# Designing a minibinder for human Target of Myb protein 1

Target sequence: GPLGSEQIGKLRSELEMVSGNVRVMSEMLTELVPTQAEPADLELLQELNRTCRAMQQRVLELIPQIANEQLTEELLIVNDNLNNVFLRHERFERFRTGQTTKA

Starting binder: MSKRDQEFLDKALDILKEIQKTAREGGSKEEFEKAKSQLEALQSEGSDLSKTVKRTFAWIDKILEKGLSKFQ

Computed backbone of the complex, before any changes:
């Protein structure tokens, strides 16, 4: 068939999965207090970070392969959201571990 | 993460989003109880969900319980 509906549907499903994981990570980073976070919540946050970084690799692989301008823009937006949550997580971890006071 | 995992995760996060919105406006006990019942229904349906999704449910449940504790 045309380059359309099935391949686009699968790509959008993948983007939804990325967005869902980013959303959990973002909500956790909003709610958790770095110095008071429970070990189980920290483990979930670490697992989400690993998953999101793997997903970012797939997003970055797809960007040069997509000819559709709108889908490319969607992938770039998803990648920006991933970078944002990673920066927030890195800040959370630095504050939690006190790394800003000692390298 | 499967498509089924994602569907359950999205539903759980929608519950959280709704209660966070309502809480800013002074959220009622009834709204928190409804959110908890919705989450429990999702948990009962999700016997094959990934560890990540199950742990996310547990985390959201803790938020809802904290909200409910204010009403005694």
């Amino acid at each position: 068939g045309p380059l359309g509906s099935e391949q686009i549907g699968k790509l959008r499903s993948e983007l939804e999965m990325v967005s869902g994981n980013v959303r959990v990570m973002s909500e956790m980073l909003t709610e958790l207090v770095p110095t008071q976070a429970e070990p189980a919540d920290l483990e979930l946050l670490q697992e989400l970070n690993r998953t999101c970084r793997a997903m970012q690799q797939r997003v970055l692989e797809l960007i040069p392969q997509i000819a559709n301008e709108q889908l490319t823009e969607e992938l770039l937006i998803v990648n920006d959201n991933l970078n944002n949550v990673f920066l927030r997580h890195e800040r959370f971890e630095r504050f939690r571990t006190g790394q800003t006071t000692k390298a | 993460m499967s498509k089924r995992d994602q569907e359950f995760l999205d539903k759980a996060l929608d519950i959280l989003k709704e209660i966070q919105k309502t809480a800013r406006e002074g959220g009622s006990k009834e709204e928190f109880e409804k959110a908890k019942s919705q989450l429990e229904a999702l948990q009962s349906e999700g016997s094959d969900l990934s560890k990540t999704v199950k742990r996310t449910f547990a985390w959201i449940d803790k938020i809802l319980e904290k909200g409910l504790s204010k009403f005694q």

All structures and binding outcomes here are computed predictions, and none has been measured experimentally.

## What happens with L13M and T52R?

The modelled interaction gets much weaker. In the starting binder, Leu13 on helix 1 rests against the target's Arg23 and Val24, while Thr52 on helix 3 hydrogen-bonds to its Glu47. Both replacements are longer and more flexible, but the candidate cannot be placed reliably, so the cause is unclear.

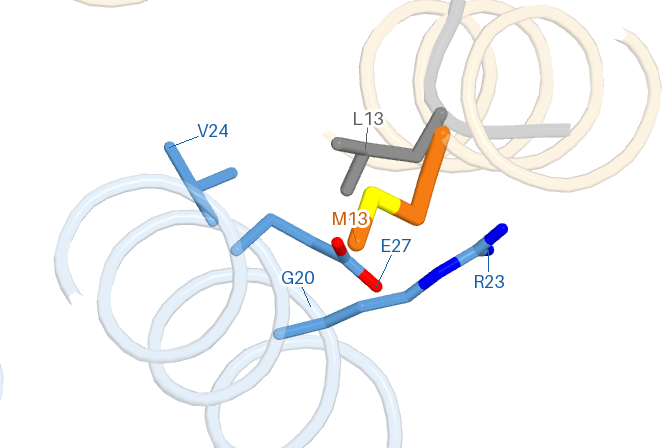
L13M overlaid on the earlier pose near Gly20, Arg23, Val24 and Glu27, with the old side chain gray, the new one orange and target residues blue. Dashes in these pictures mark polar contacts in a single prediction; some don't hold up in repeat predictions, and the text doesn't count them.

## How do L16I and Q20I fare?

They weaken the modelled interaction sharply, leaving the binding position uncertain. On helix 1, Leu16 only grazes the target's Glu27, while Gln20 hydrogen-bonds to its Glu27 and Glu31. Isoleucine cannot make those bonds, which may explain the loss.

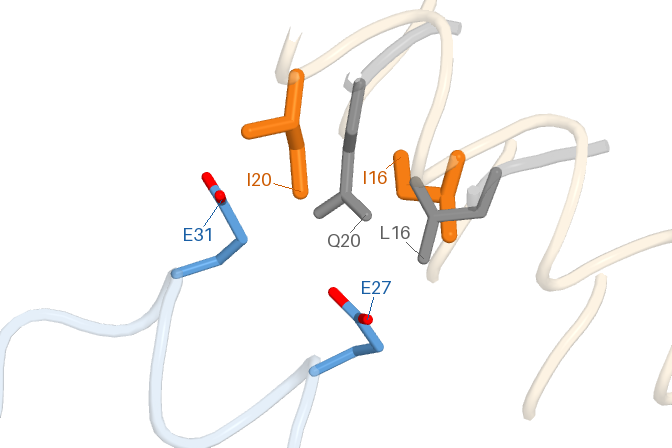
Q20I and L16I beside the target's Glu27 and Glu31.

## What about L13F with T52V?

The modelled interaction is far weaker, with no dependable placement. Phenylalanine may crowd Leu13's spot against the target's Arg23 and Val24, and valine lacks the hydroxyl that Thr52 offers to the target's Glu47. Either swap could be responsible.

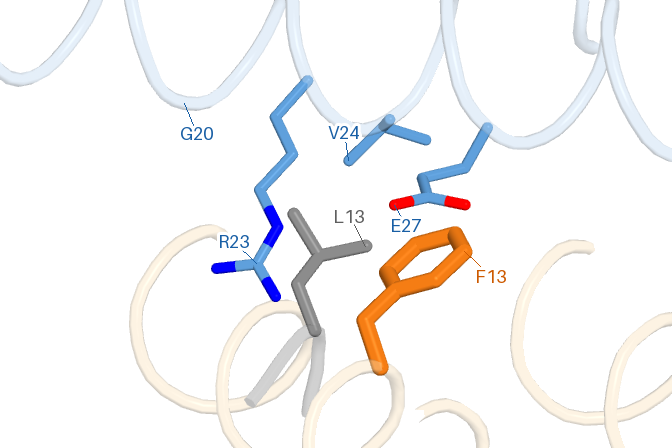
L13F near the target's Gly20, Arg23, Val24 and Glu27.

## What does I63N do?

It weakens the modelled interaction, and the binding position becomes uncertain. Ile63 on helix 3 merely brushes the target's Glu31, so that contact explains little. Asparagine, polar and less suited to helices, may unsettle the binder itself.

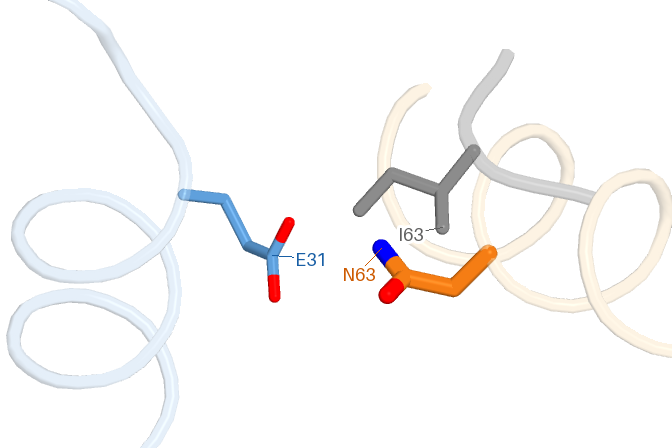
I63N beside the target's Glu31.

## How do T56I and W59Y work together?

The modelled interaction becomes much weaker, and no trustworthy arrangement emerges. On helix 3, Thr56 sits against the target's Val24, and Trp59 covers its Glu27, Met28 and Glu31. Enlarging the small residue while shrinking the broad ring may spoil that fit.

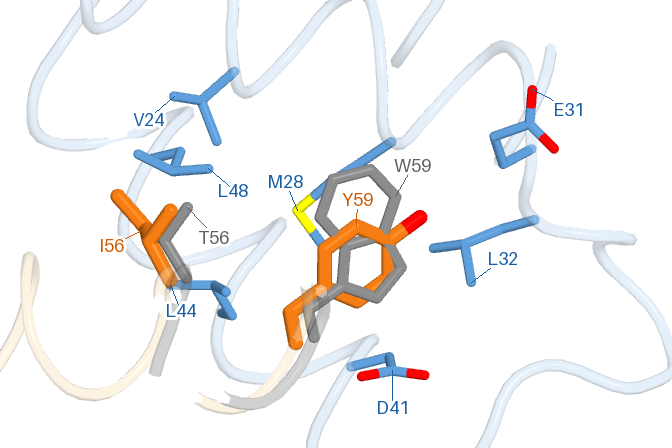
W59Y and T56I with target residues including Val24, Met28 and Glu31.

## What comes of S44I?

The modelled interaction gets stronger, making this candidate the best design so far. Neither serine nor isoleucine at this helix 2 position keeps in contact with the target, so contacts do not explain the gain. The hydrophobic side chain may help steady the binder's fold.

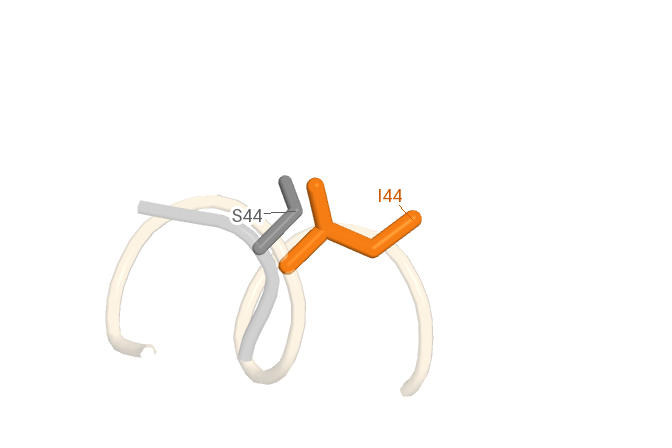
S44I, with no target residue near enough to draw.

## With Ile44 in place, what does I63V do?

The modelled interaction is essentially unchanged, and the swap is not kept. Ile63 lies against the target's Glu31 in this background, while the shorter valine only skims it. Elsewhere, the binder's Gln6 gains a hydrogen bond to the backbone of the target's Met17, without evident benefit.

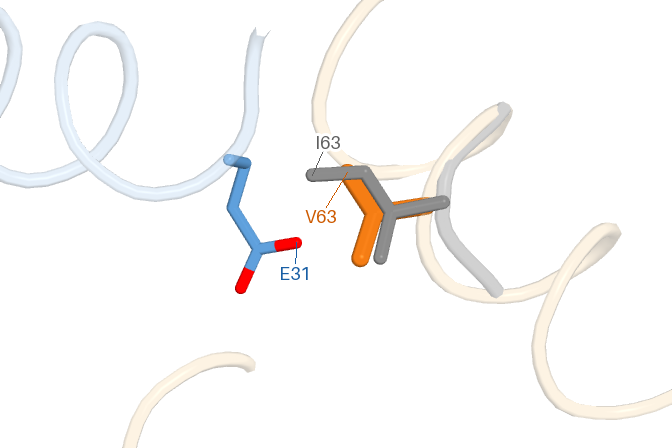
I63V beside the target's Glu31.

## How does the binder respond to L9Q and L16K?

Its modelled interaction grows stronger, and both helix 1 swaps join the best design so far. Gln9 keeps leucine's contact with the target's Val24. Where Leu16 leans on the target's Glu27, Lys16 forms salt bridges with Glu27 and Glu31 and lies along the latter.

A positive charge suits this acidic patch and plausibly helps, though the swaps arrive together. The binder's Met1 also meets the target's Asn21, while its Gln20 loses the hydrogen bond to Glu27.

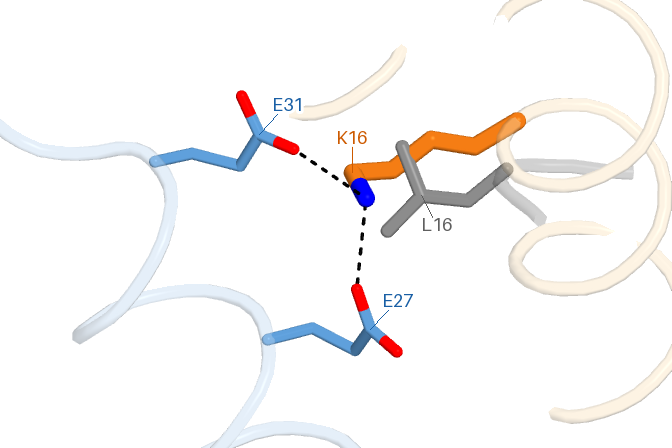
L16K beside the target's Glu27 and Glu31.

## What follows from Q9T and W59K?

A much weaker modelled interaction follows, without a reliable placement. Threonine may be too short to reach the target's Val24 as Gln9 does. Lysine could pair with nearby acids, but lacks the flat surface that Trp59 spreads over the target's Glu27, Met28 and Glu31.

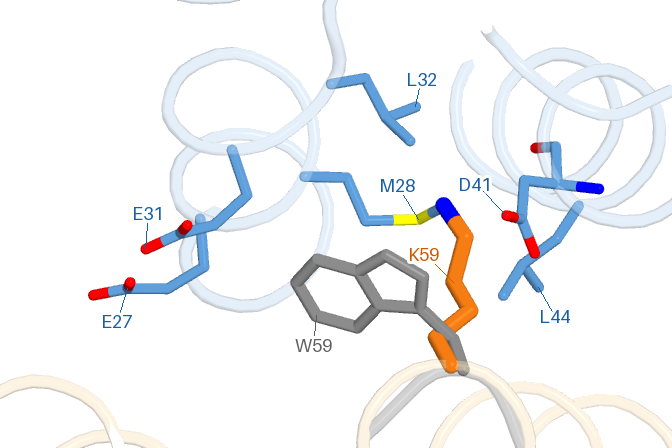
W59K overlaid on the earlier pose, with target residues including Glu27, Met28 and Glu31.

## And T56A with W59F?

The modelled interaction weakens greatly. Ala56 only grazes the target's Val24 and Leu44, whereas threonine sits firmly against Val24. Phe59 retains the target's Met28 and Glu31 but trades Glu27 for Leu32. The smaller pair probably fills this surface less well. Elsewhere, the binder's Lys3 gains a salt bridge to the target's Glu16, and its Met1 leaves Asn21.

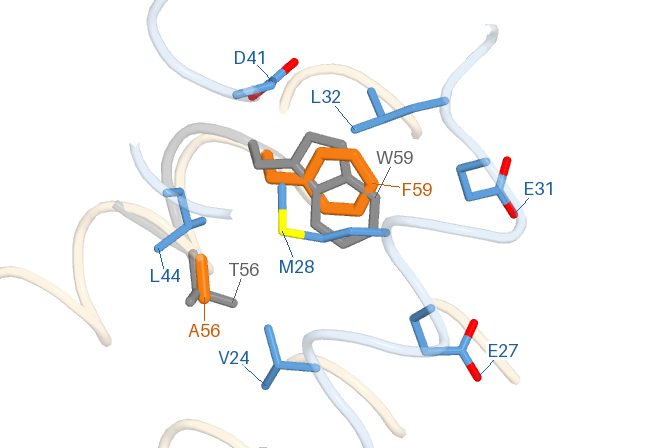
W59F and T56A with target residues including Val24, Glu27, Met28, Glu31 and Leu32.

## What is the effect of Q20R and W59Y?

The modelled interaction is far weaker, and the binding position is uncertain. Arginine's charge might suit the target's Glu31, Gln20's hydrogen-bond partner, but it adds bulk beside the binder's Lys16. Tyrosine offers the target's Met28 a smaller ring than Trp59 does. Every candidate lacking that tryptophan has fallen well behind, though each carries another swap.

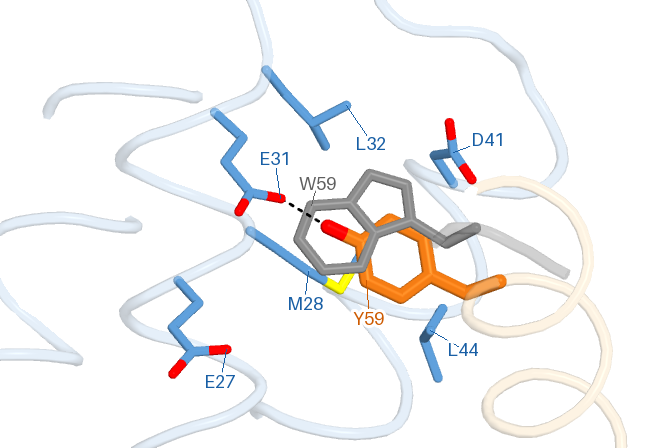
W59Y with target residues including Glu27, Met28 and Glu31.

## Where do K3R and Q6L lead?

They lead to a stronger modelled interaction, and both are carried forward. At the start of helix 1, Lys3 hardly reaches the target's Ser13 and Met17, whereas Arg3 forms a salt bridge with its Glu16. Leu6 gives up glutamine's hydrogen bond to the Glu16 backbone but stays against Glu16 and Met17, a natural hydrophobic partner. Either swap may contribute.

The binder's Gln9 also gains a hydrogen bond to the backbone of the target's Gly20, and its Lys16 shifts its packing from Glu31 to Glu27. The binder's Met1 loses the target's Asn21, and its Arg55 loses a salt bridge to Glu43.

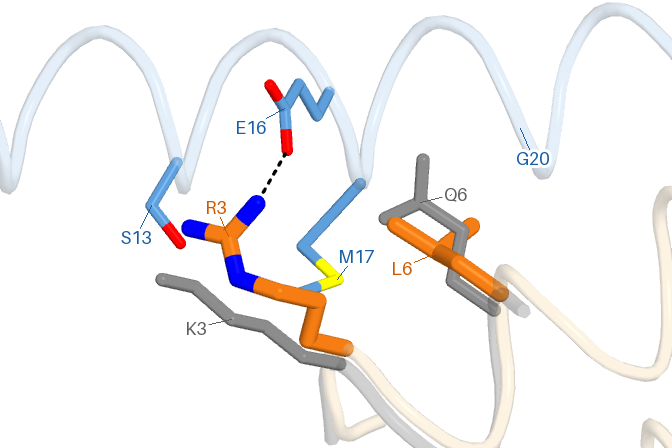
Q6L and K3R near the target's Ser13, Glu16, Met17 and Gly20.

## What do L6H and L13K change?

They make the modelled interaction much weaker, and the binder settles in a different position. Leu6 lies against the target's Glu16 and Met17, and Leu13 against its Arg23, Val24 and Glu27; neither replacement holds a lasting contact. Polar groups probably suit these spots poorly, and Arg23 could repel lysine.

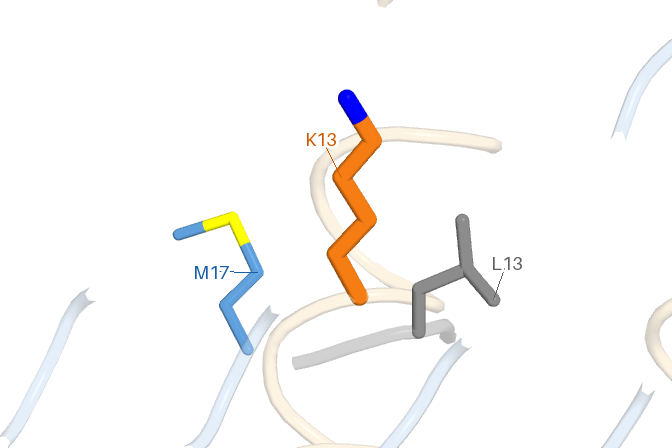
L13K with the old binder overlaid on the new pose, showing the target's Met17.

## How do L6A and K16T turn out?

The modelled interaction gets far weaker. Ala6 still touches the target's Met17 but not its Glu16. Short, uncharged Thr16 loses the salt bridges to the target's Glu27 and Glu31, a likely cost. The binder's Gln9 switches its hydrogen bond from the target's Gly20 to Asn21, and its Thr52 gains packing against Glu47.

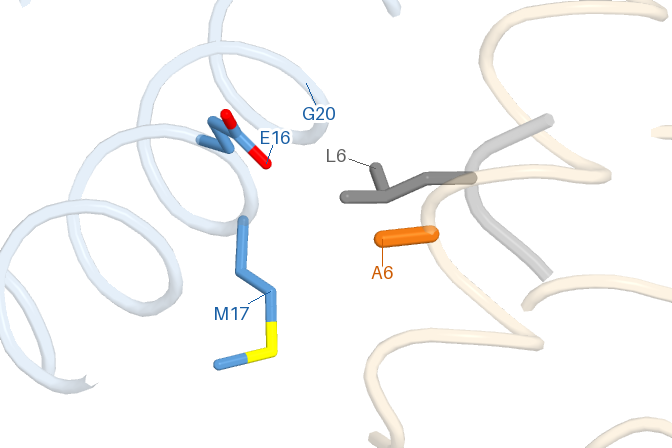
L6A near the target's Glu16, Met17 and Gly20.

## What does I63V do in the present background?

The modelled interaction stays about the same, so Ile63 remains. Isoleucine only brushes the target's Glu31, and valine has no persistent target contact. Given the earlier result with asparagine, hydrophobic character may matter more here than reaching the target.

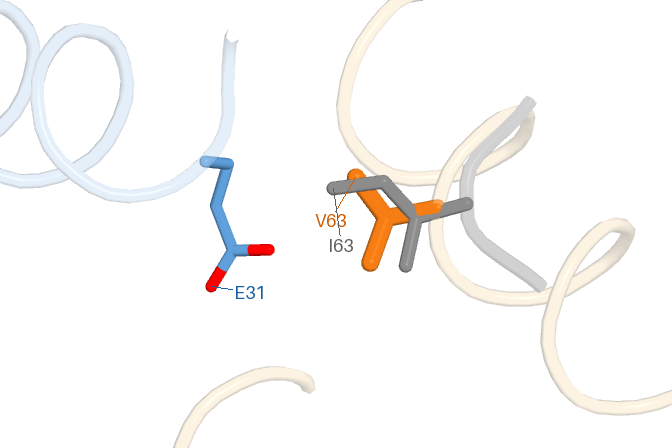
I63V and the target's Glu31.

## What happens with L13N and K62Q?

The modelled interaction is greatly weakened, with no convincing placement. Asparagine lacks Leu13's hydrophobic surface for the target's Val24. On helix 3, glutamine removes the charge that lets Lys62 form salt bridges with the target's Glu38 and Asp41. Either loss could matter.

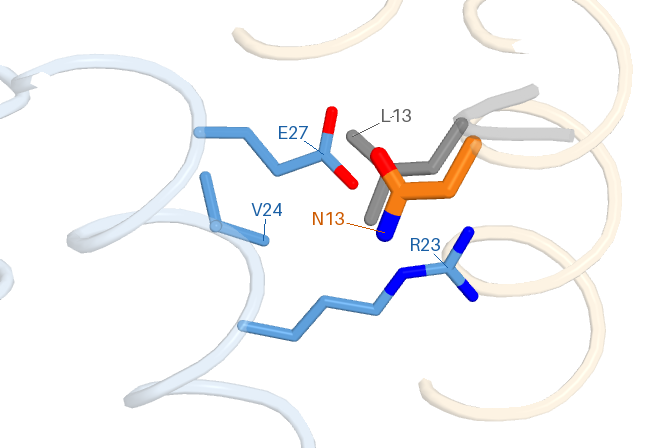
L13N overlaid on the earlier pose near the target's Arg23, Val24 and Glu27.

## What if Q9L restores the starting residue?

The modelled interaction gets weaker, so the swap is dropped. Leucine keeps the contact with the target's Val24 but cannot make Gln9's hydrogen bond to the Gly20 backbone. This lone swap suggests that packing is only part of the position's job.

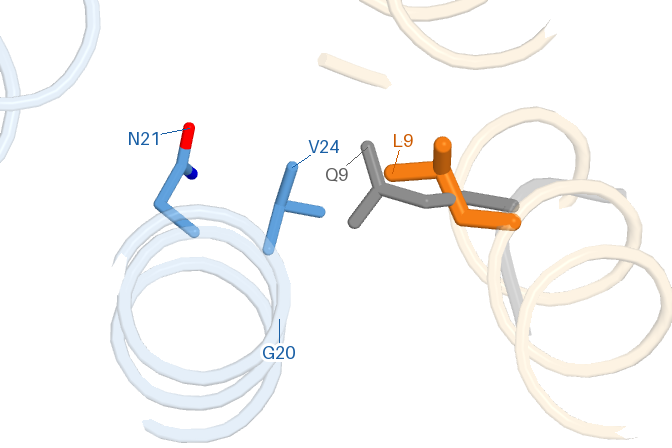
Q9L near the target's Gly20, Asn21 and Val24.

## How does Q9E compare?

It yields a weaker modelled interaction than Gln9 and is not kept. Glutamate has nearly the same shape and still touches the target's Val24, but the bond to the Gly20 backbone disappears. Like leucine, charged glutamate has no side-chain hydrogen-bond donor, which suggests that glutamine's amide is what counts.

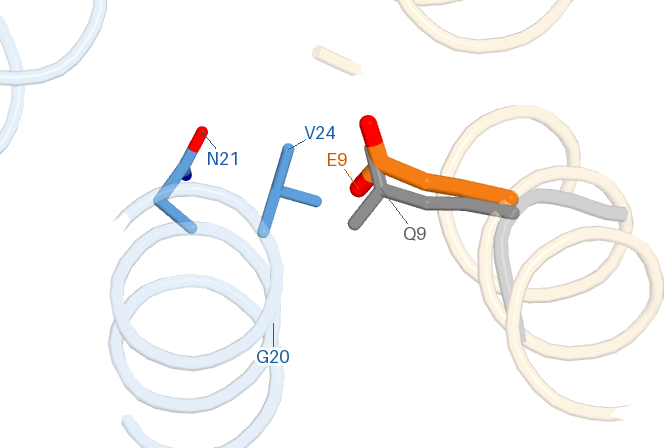
Q9E near the target's Gly20, Asn21 and Val24.

## What does this target want from a binder?

The best design overall carries K3R, Q6L, L9Q, L16K and S44I, and its modelled interaction is much stronger than the starting binder's.

Final binder: MSRRDLEFQDKALDIKKEIQKTAREGGSKEEFEKAKSQLEALQIEGSDLSKTVKRTFAWIDKILEKGLSKFQ

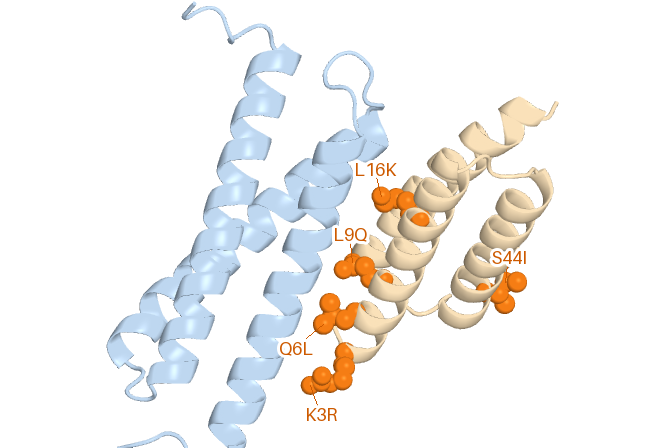
The final complex, with the target pale blue, the binder pale orange and the changed side chains as orange spheres.

The predictions favor hydrophobic side chains along the target's Met17, Val24 and Met28, met respectively by the binder's Leu6, Leu13 and Trp59, with compact Thr56 also against Val24.

Around these, they favor complementary charges. The binder's Arg3 pairs with the target's Glu16, Lys16 with Glu27 and Glu31, Arg55 with Glu47, and Lys62 with Glu38 and Asp41. The target's Arg23 takes the binder's Asp10 and Asp14. Hydrogen bonds run from the binder's Gln9 to the target's Gly20 backbone, from Gln20 to Glu31, and from Thr52 to Glu47. Away from the interface, isoleucine is preferred to serine at binder position 44.

The predictions argue against removing the donor at binder position 9 or putting asparagine at 63. They also discourage replacing the binder's Leu13 or Trp59, shrinking Leu6 or making it polar, and removing the charge from Lys16 or Lys62, although that evidence comes from paired swaps.